# Side-chain replacements in a nanobody against a probable Fe(2+)-trafficking protein

The target was a probable Fe(2+)-trafficking protein from Myxococcota.

Target sequence: MARNVTCIKLGREAEGLEKPPFKGDLGQRVFDNVSKDAWRMWLEHSKMLINEYRLDLTSEQGQRIWMTELEKYFWGDGSELPPEFQPKG

Starting nanobody, numbered sequentially along the chain: QVQLQESGGGLVQPGGSLRLSCAASGSTDSVLVMGWYRQAPGKQRELVAAISINGITNYADSVKGRFTISRDNAKNTVYLQMNSLKPEDTAVYYCTAGILLFNLGYWGQGTQVTVSS

The two are predicted to dock like this:
Amino acid sequence: MARNVTCIKLGREAEGLEKPPFKGDLGQRVFDNVSKDAWRMWLEHSKMLINEYRLDLTSEQGQRIWMTELEKYFWGDGSELPPEFQPKG
Amino acid sequence: QVQLQESGGGLVQPGGSLRLSCAASGSTDSVLVMGWYRQAPGKQRELVAAISINGITNYADSVKGRFTISRDNAKNTVYLQMNSLKPEDTAVYYCTAGILLFNLGYWGQGTQVTVSS
């Protein structure tokens, strides 16, 4: 049975994740506030970050960067592409 | 849901080689890291090797220079080439996959590797 959340990214009720995407407070916060569709959008955005920044997700530092960008994407000023990919404006 | 299927384990003499494979299927868009853990009887499960979606690798010190992890992103498959095997490598080897190394969410059933003369 699907569950709904008030999705902070979409600004409306939408189907939520079946479980937290990872352990810890941030994973729980995502579970409570982020829909499946918004999570998919983040995963696609994060793959661009992983490739461009050459993030090492096998390391604690790479994971911290990934989590920091996740938090900015949903609750900050937005997780933008690395500066070298963003148009000047 | 992600399903993981390991293969390639077995019995081998010290100094021998084995190649483990693990194929991921299902909702693989959340698979950013794949890797191998092992557990010997009476010991805690320990990391052997991991590889992120961009090809960066991490190895336990005890296997560096002997084991090589690789991944085929098109097939969602990870491989572990194990050379110069030692009796202390004897363990059940588990394929694992997920978003972050320390937060991996999916595990295979395990494949036995036994190094004995």

All structures and effects on binding described here were predicted computationally, and none was measured.

## CDR3 and the target surface from Leu57 to Trp66

F102S replaced a CDR3 phenylalanine that lay against the target's Glu60 and Gln63. The variant was predicted to bind tighter than the starting design and became the parent. Ser102 hydrogen-bonded to Gln63 through both side chain and backbone, while binder Ser52 and Leu101 gained hydrogen bonds to the backbone of target Leu57. A small polar residue probably suited this polar patch and let the loops settle.

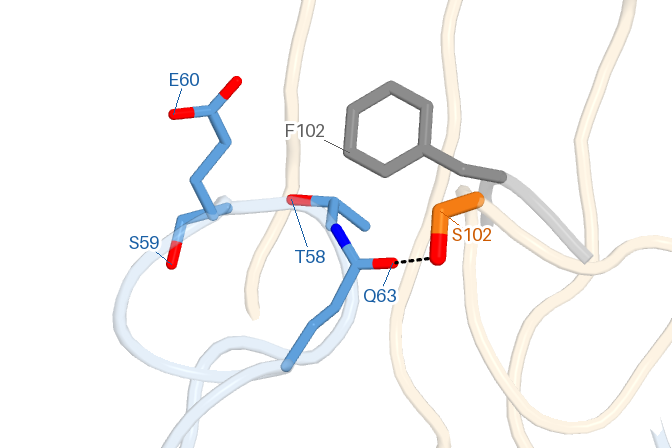
F102S beside target Glu60 and Gln63, with the old side chain gray, the new one orange and target residues blue. These views use one predicted model apiece and draw its polar contacts as dashes; only those that persist from model to model count as bonds in the text.

T57V+L101V changed CDR2 Thr57, which had no steady contact, and CDR3 Leu101, which touched target Thr58 and bonded backbone to backbone with Leu57. The modelled hold was looser than the parent's. Val101 gained a backbone hydrogen bond to Gln63 but lost the one to Leu57, and Val57 only grazed Thr58. Weaker anchoring may have contributed, though neither replacement was isolated.

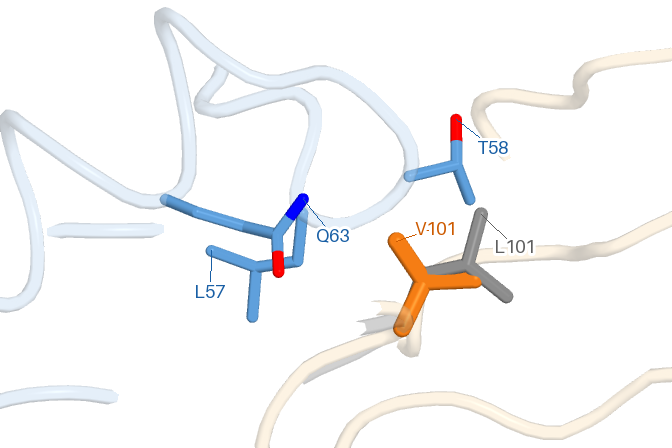
L101V near target Leu57, Thr58 and Gln63.

D29G+L101V paired the same valine with replacement of CDR1 Asp29, which brushed target Arg40, Leu43 and Lys47. The predicted effect on affinity was detrimental. Gly29 no longer reached Arg40, but this time Val101 kept the bond to Leu57, so losing that bond could not explain both results. Valine remained a shared but unproven suspect.

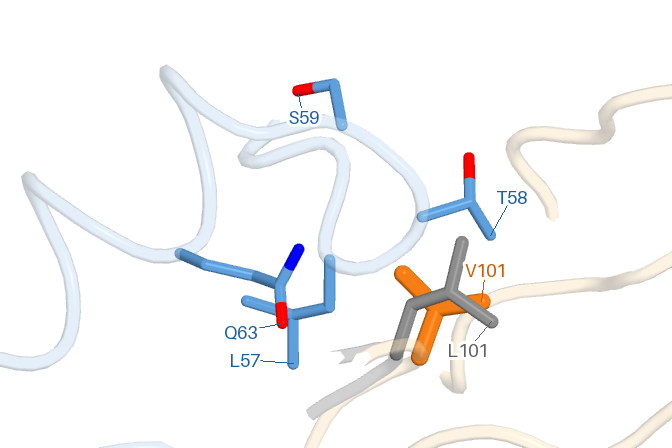
L101V, from D29G+L101V, beside target Leu57, Thr58 and Gln63.

I99D altered a CDR3 isoleucine resting on target Trp66. This binder was expected to bind less avidly than the parent. Asp99 still touched the tryptophan, but holding a carboxylate against a nonpolar ring probably cost hydration with little in return.

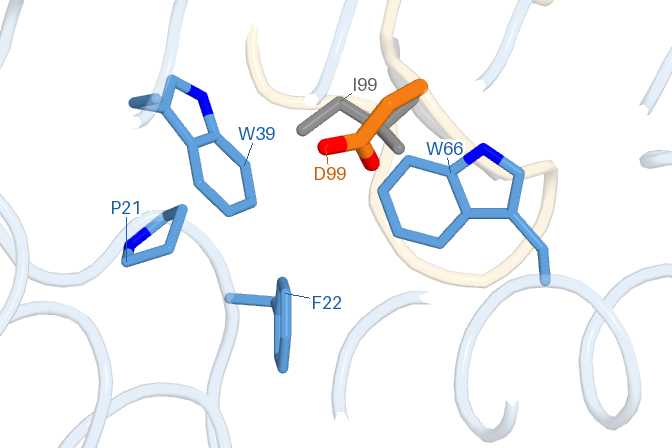
I99D among target Pro21, Phe22, Trp39 and Trp66.

S30G+I99L revisited that Trp66 contact and also changed CDR1 Ser30, which skimmed target Leu43. The pair was predicted to be strongly affinity-enhancing, and the variant became the parent. Leu99 reached Pro21 as well as Trp66, Gly30 stayed near Leu43, and binder Asp29 gained a backbone hydrogen bond to Lys47. A better hydrophobic fit and a more flexible CDR1 were both plausible causes.

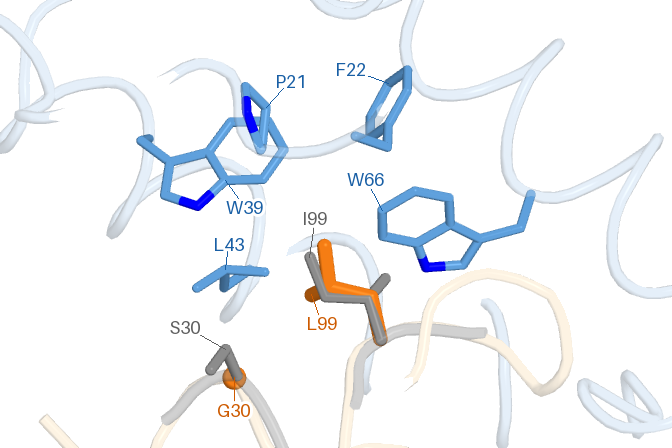
S30G+I99L with target Pro21, Leu43 and Trp66.

## The three loops around target Leu57

S52D+L100N changed CDR2 Ser52, hydrogen-bonded to the backbone of target Leu57, and CDR3 Leu100, nestled against Leu57, Gln63, Trp66 and Met67. The variant was predicted to bind far more weakly than the parent. Asp52 kept the hydrogen bond but sat near the like-charged target Asp56, and Asn100 lost Trp66 and Met67. Crowding, repulsion and lost hydrophobic contact could all have contributed.

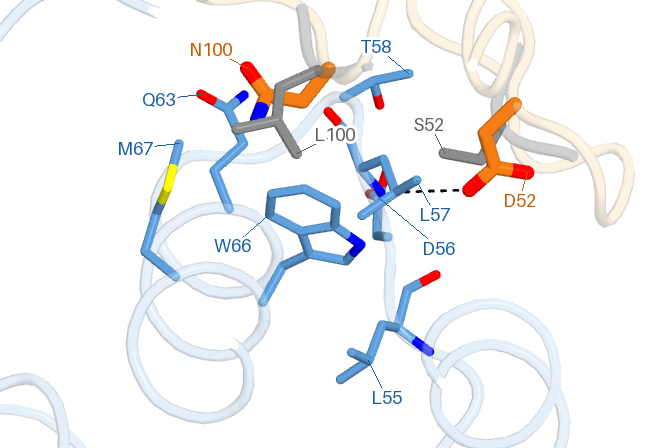
S52D+L100N near target Asp56, Leu57, Trp66 and Met67.

L32N+N103D replaced CDR1 Leu32, which lay against target Lys47, Leu57 and Trp66, and CDR3 Asn103, which touched Phe22. The computed hold was much looser than the parent's. Asn32 retained only Leu57, Asp103 stayed on Phe22, and binder Asp29 lost a salt bridge to Arg40. Both replacements added polarity against nonpolar surface, a likely shared cost.

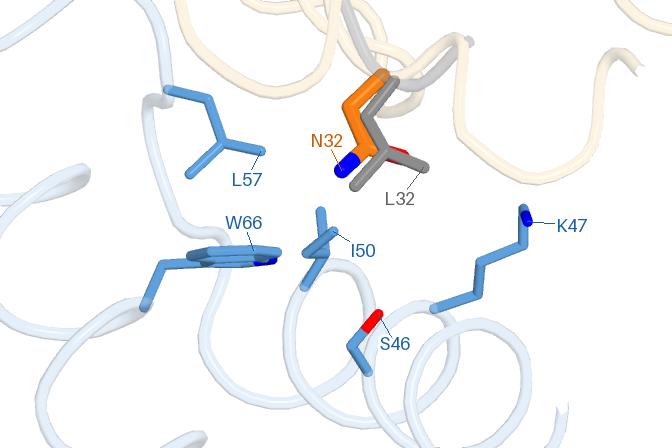
L32N beside target Lys47, Leu57 and Trp66.

S52L changed only the serine bonded to the backbone of target Leu57. The expected effect on affinity was strongly detrimental. Leu52 touched Ile50, Asp56 and Leu57 but could not keep the serine's bond, and binder Asn54 and Leu101 lost their bonds to the backbones of Leu55 and Leu57, respectively. The larger side chain apparently disturbed the surrounding network.

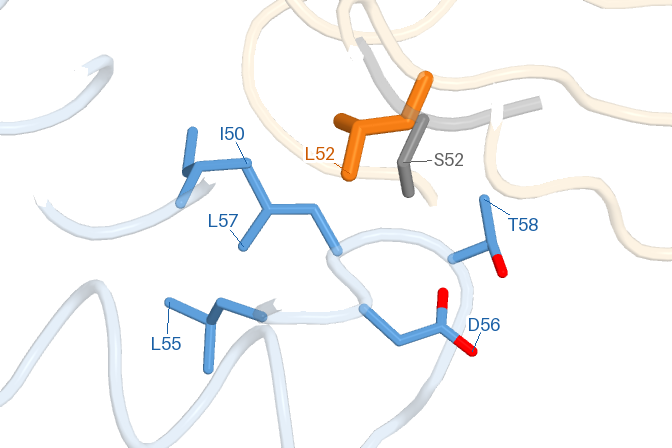
S52L against target Ile50, Asp56 and Leu57.

I56F+L101I changed CDR2 Ile56, which rested on target Asp56, and Leu101, which contacted Leu57 and Thr58. The model suggested less avid binding than the parent's. Phe56 spread across Arg54, Leu55 and Asp56, and Ile101 kept the leucine's contacts, but binder Ser52 lost its bond to Leu57 and Asp29 its salt bridge. The ring may have shifted CDR2, or position 101 may have disfavored β-branching, as the valine variants also suggested.

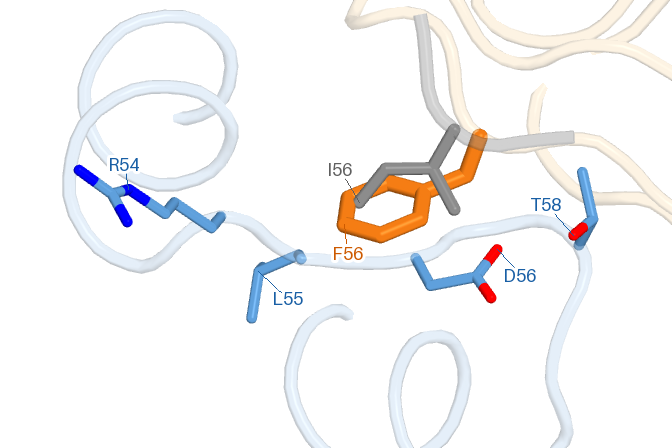
I56F alongside target Arg54, Leu55 and Asp56.

## CDR3 and the target loop from Lys19 to Phe22

N103V+G105D replaced Asn103, on target Phe22, and Gly105, which had no steady partner. The pair was predicted to be affinity-enhancing, and the variant became the parent. Val103 kept the Phe22 contact, and Asp105 formed a salt bridge with target Lys19. Either the nonpolar match or the charge pair could have supplied the gain.

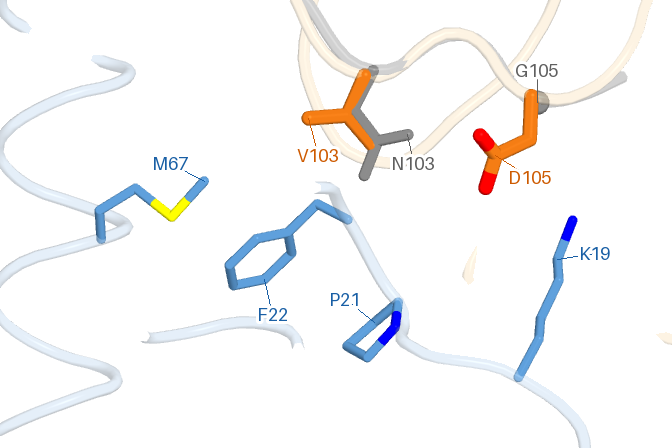
N103V+G105D facing target Lys19 and Phe22.

## CDR1, CDR2 and their neighbors

L32E replaced the leucine lying against target Lys47, Leu57 and Trp66. The variant was predicted to bind more weakly than the parent. Glu32 hydrogen-bonded to Ser46 and Trp66 and touched Ile50, but these contacts probably did not repay the lost packing and the burial of a charge.

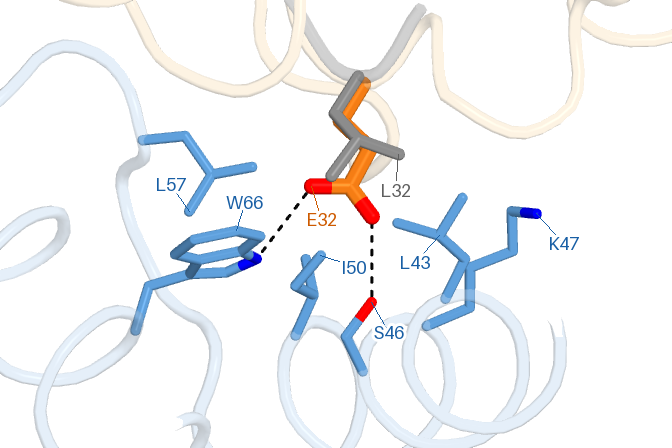
L32E near target Ser46, Ile50 and Trp66.

S52E+V103S changed the binder residues touching target Leu57 and Phe22, respectively. The modelled hold was far looser than the parent's. Glu52 lay against Thr58 with no bond to Leu57, binder Asn54 lost its bond to Leu55, and Ser103 only grazed Pro21 and Phe22. Position 52 again seemed short of room, though reduced packing at 103 may also have mattered.

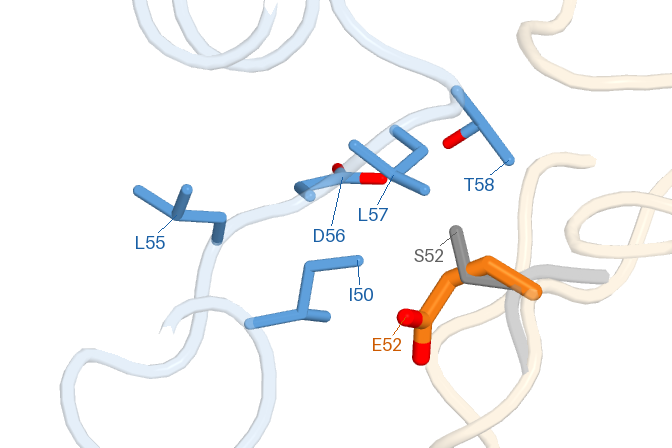
S52E beside target Leu55, Leu57 and Thr58.

V33P+S102T changed CDR1 Val33, which touched target Leu57, and Ser102, hydrogen-bonded to Gln63. The predicted effect on affinity was strongly detrimental. The complex could not be modelled reliably, so contacts offered no explanation. Proline might have distorted the binder's backbone, but the threonine could not be cleared.

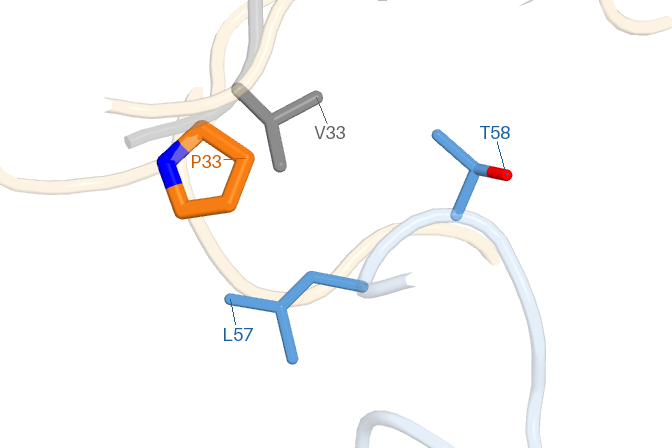
V33P with target Leu57 and Thr58.

L32Y put an aromatic ring in place of the leucine contacting target Lys47, Leu57 and Trp66. This binder was expected to bind less avidly than the parent. Tyr32 kept those partners, added Leu43 and Ile50, and hydrogen-bonded to Ser46 and the Leu43 backbone. The richer contacts did not explain the decline, although the site may simply have fitted leucine better than larger or more polar residues.

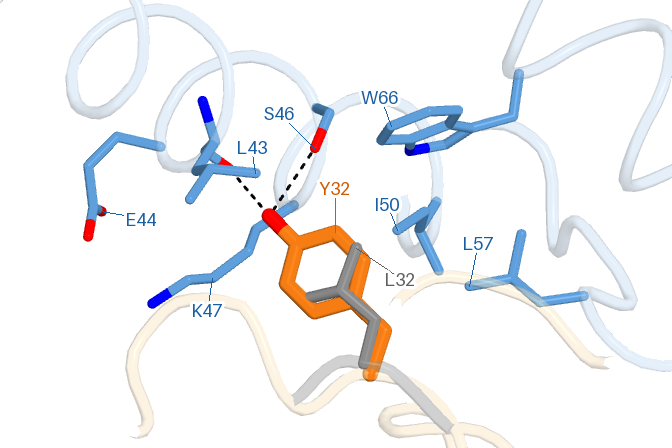
L32Y among target Leu43, Ser46, Lys47, Ile50, Leu57 and Trp66.

G30L+I51F changed CDR1 Gly30 and CDR2 Ile51, which made glancing contact with target Leu43 and Thr58, respectively. The pair was predicted to be affinity-reducing. Both new side chains stayed marginal, and binder Leu32 gained contact with Ile50. Contacts did not account for the loss, which may have reflected strain within the nanobody.

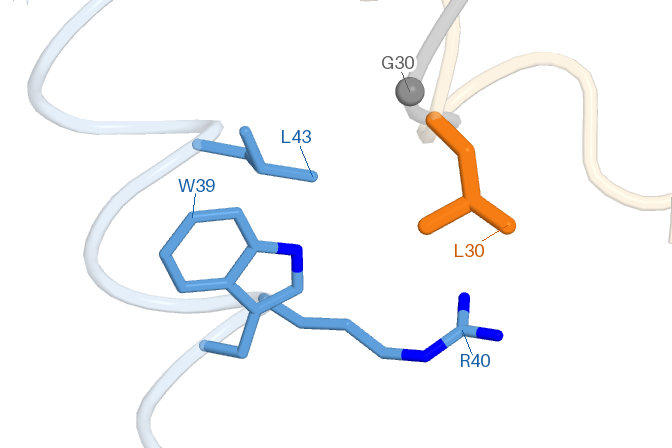
G30L near target Arg40 and Leu43.

I51R+S52R replaced Ile51, which skimmed target Thr58, and Ser52, which touched and hydrogen-bonded to Leu57. The variant was predicted to bind far more weakly than the parent. No trustworthy arrangement of the complex emerged, so the cause was uncertain, though the result agreed with the other enlargements at position 52.

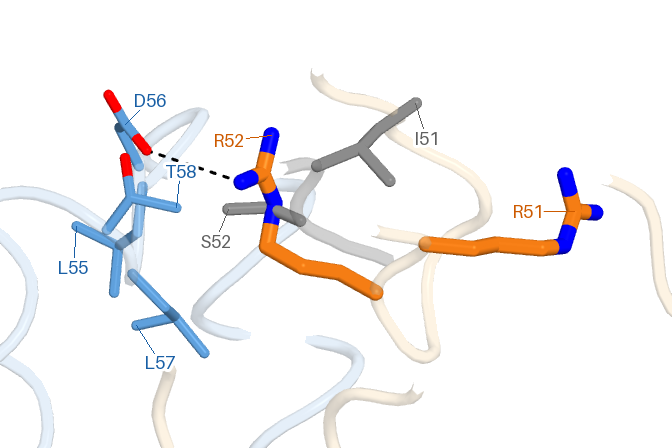
I51R+S52R with target Asp56, Leu57 and Thr58.

## What the target favored

The best design carried S30G+I99L+F102S+N103V+G105D. It had a confidently modelled interface and was predicted to bind far more tightly than the starting nanobody.

Final sequence: QVQLQESGGGLVQPGGSLRLSCAASGSTDGVLVMGWYRQAPGKQRELVAAISINGITNYADSVKGRFTISRDNAKNTVYLQMNSLKPEDTAVYYCTAGLLLSVLDYWGQGTQVTVSS

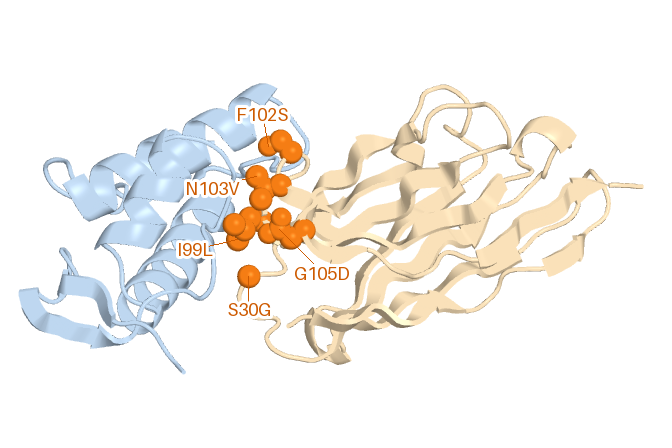
The final complex, with the target pale blue, the binder pale orange and side chains that differ from the start as orange spheres.

The predictions favored medium-sized aliphatic side chains on the target's nonpolar surface: binder Leu32, Leu99 and Leu100 around Trp66, Val33 on Leu57, and Val103 on Phe22. They also favored serine at 102 facing Gln63, and serine at 52, which joined Asn54, Asn58 and Leu101 in hydrogen-bonding to the target backbone from Leu55 to Thr58. Gly30 and the Asp105 salt bridge to Lys19 belonged to favorable pairs, although, like Leu99 and Val103, neither was tested alone.

The predictions argued against enlarging binder Ser52, placing a carboxylate against Trp66 from position 32 or 99, and putting tyrosine at 32. With less certainty, because the replacements came in pairs, they disfavored β-branching at 101, proline at 33, polar residues at 100 and 103, and added bulk at 30, 51 and 56. Overall, they favored close fit and intact backbone hydrogen bonds over larger side chains that merely touched more of the target.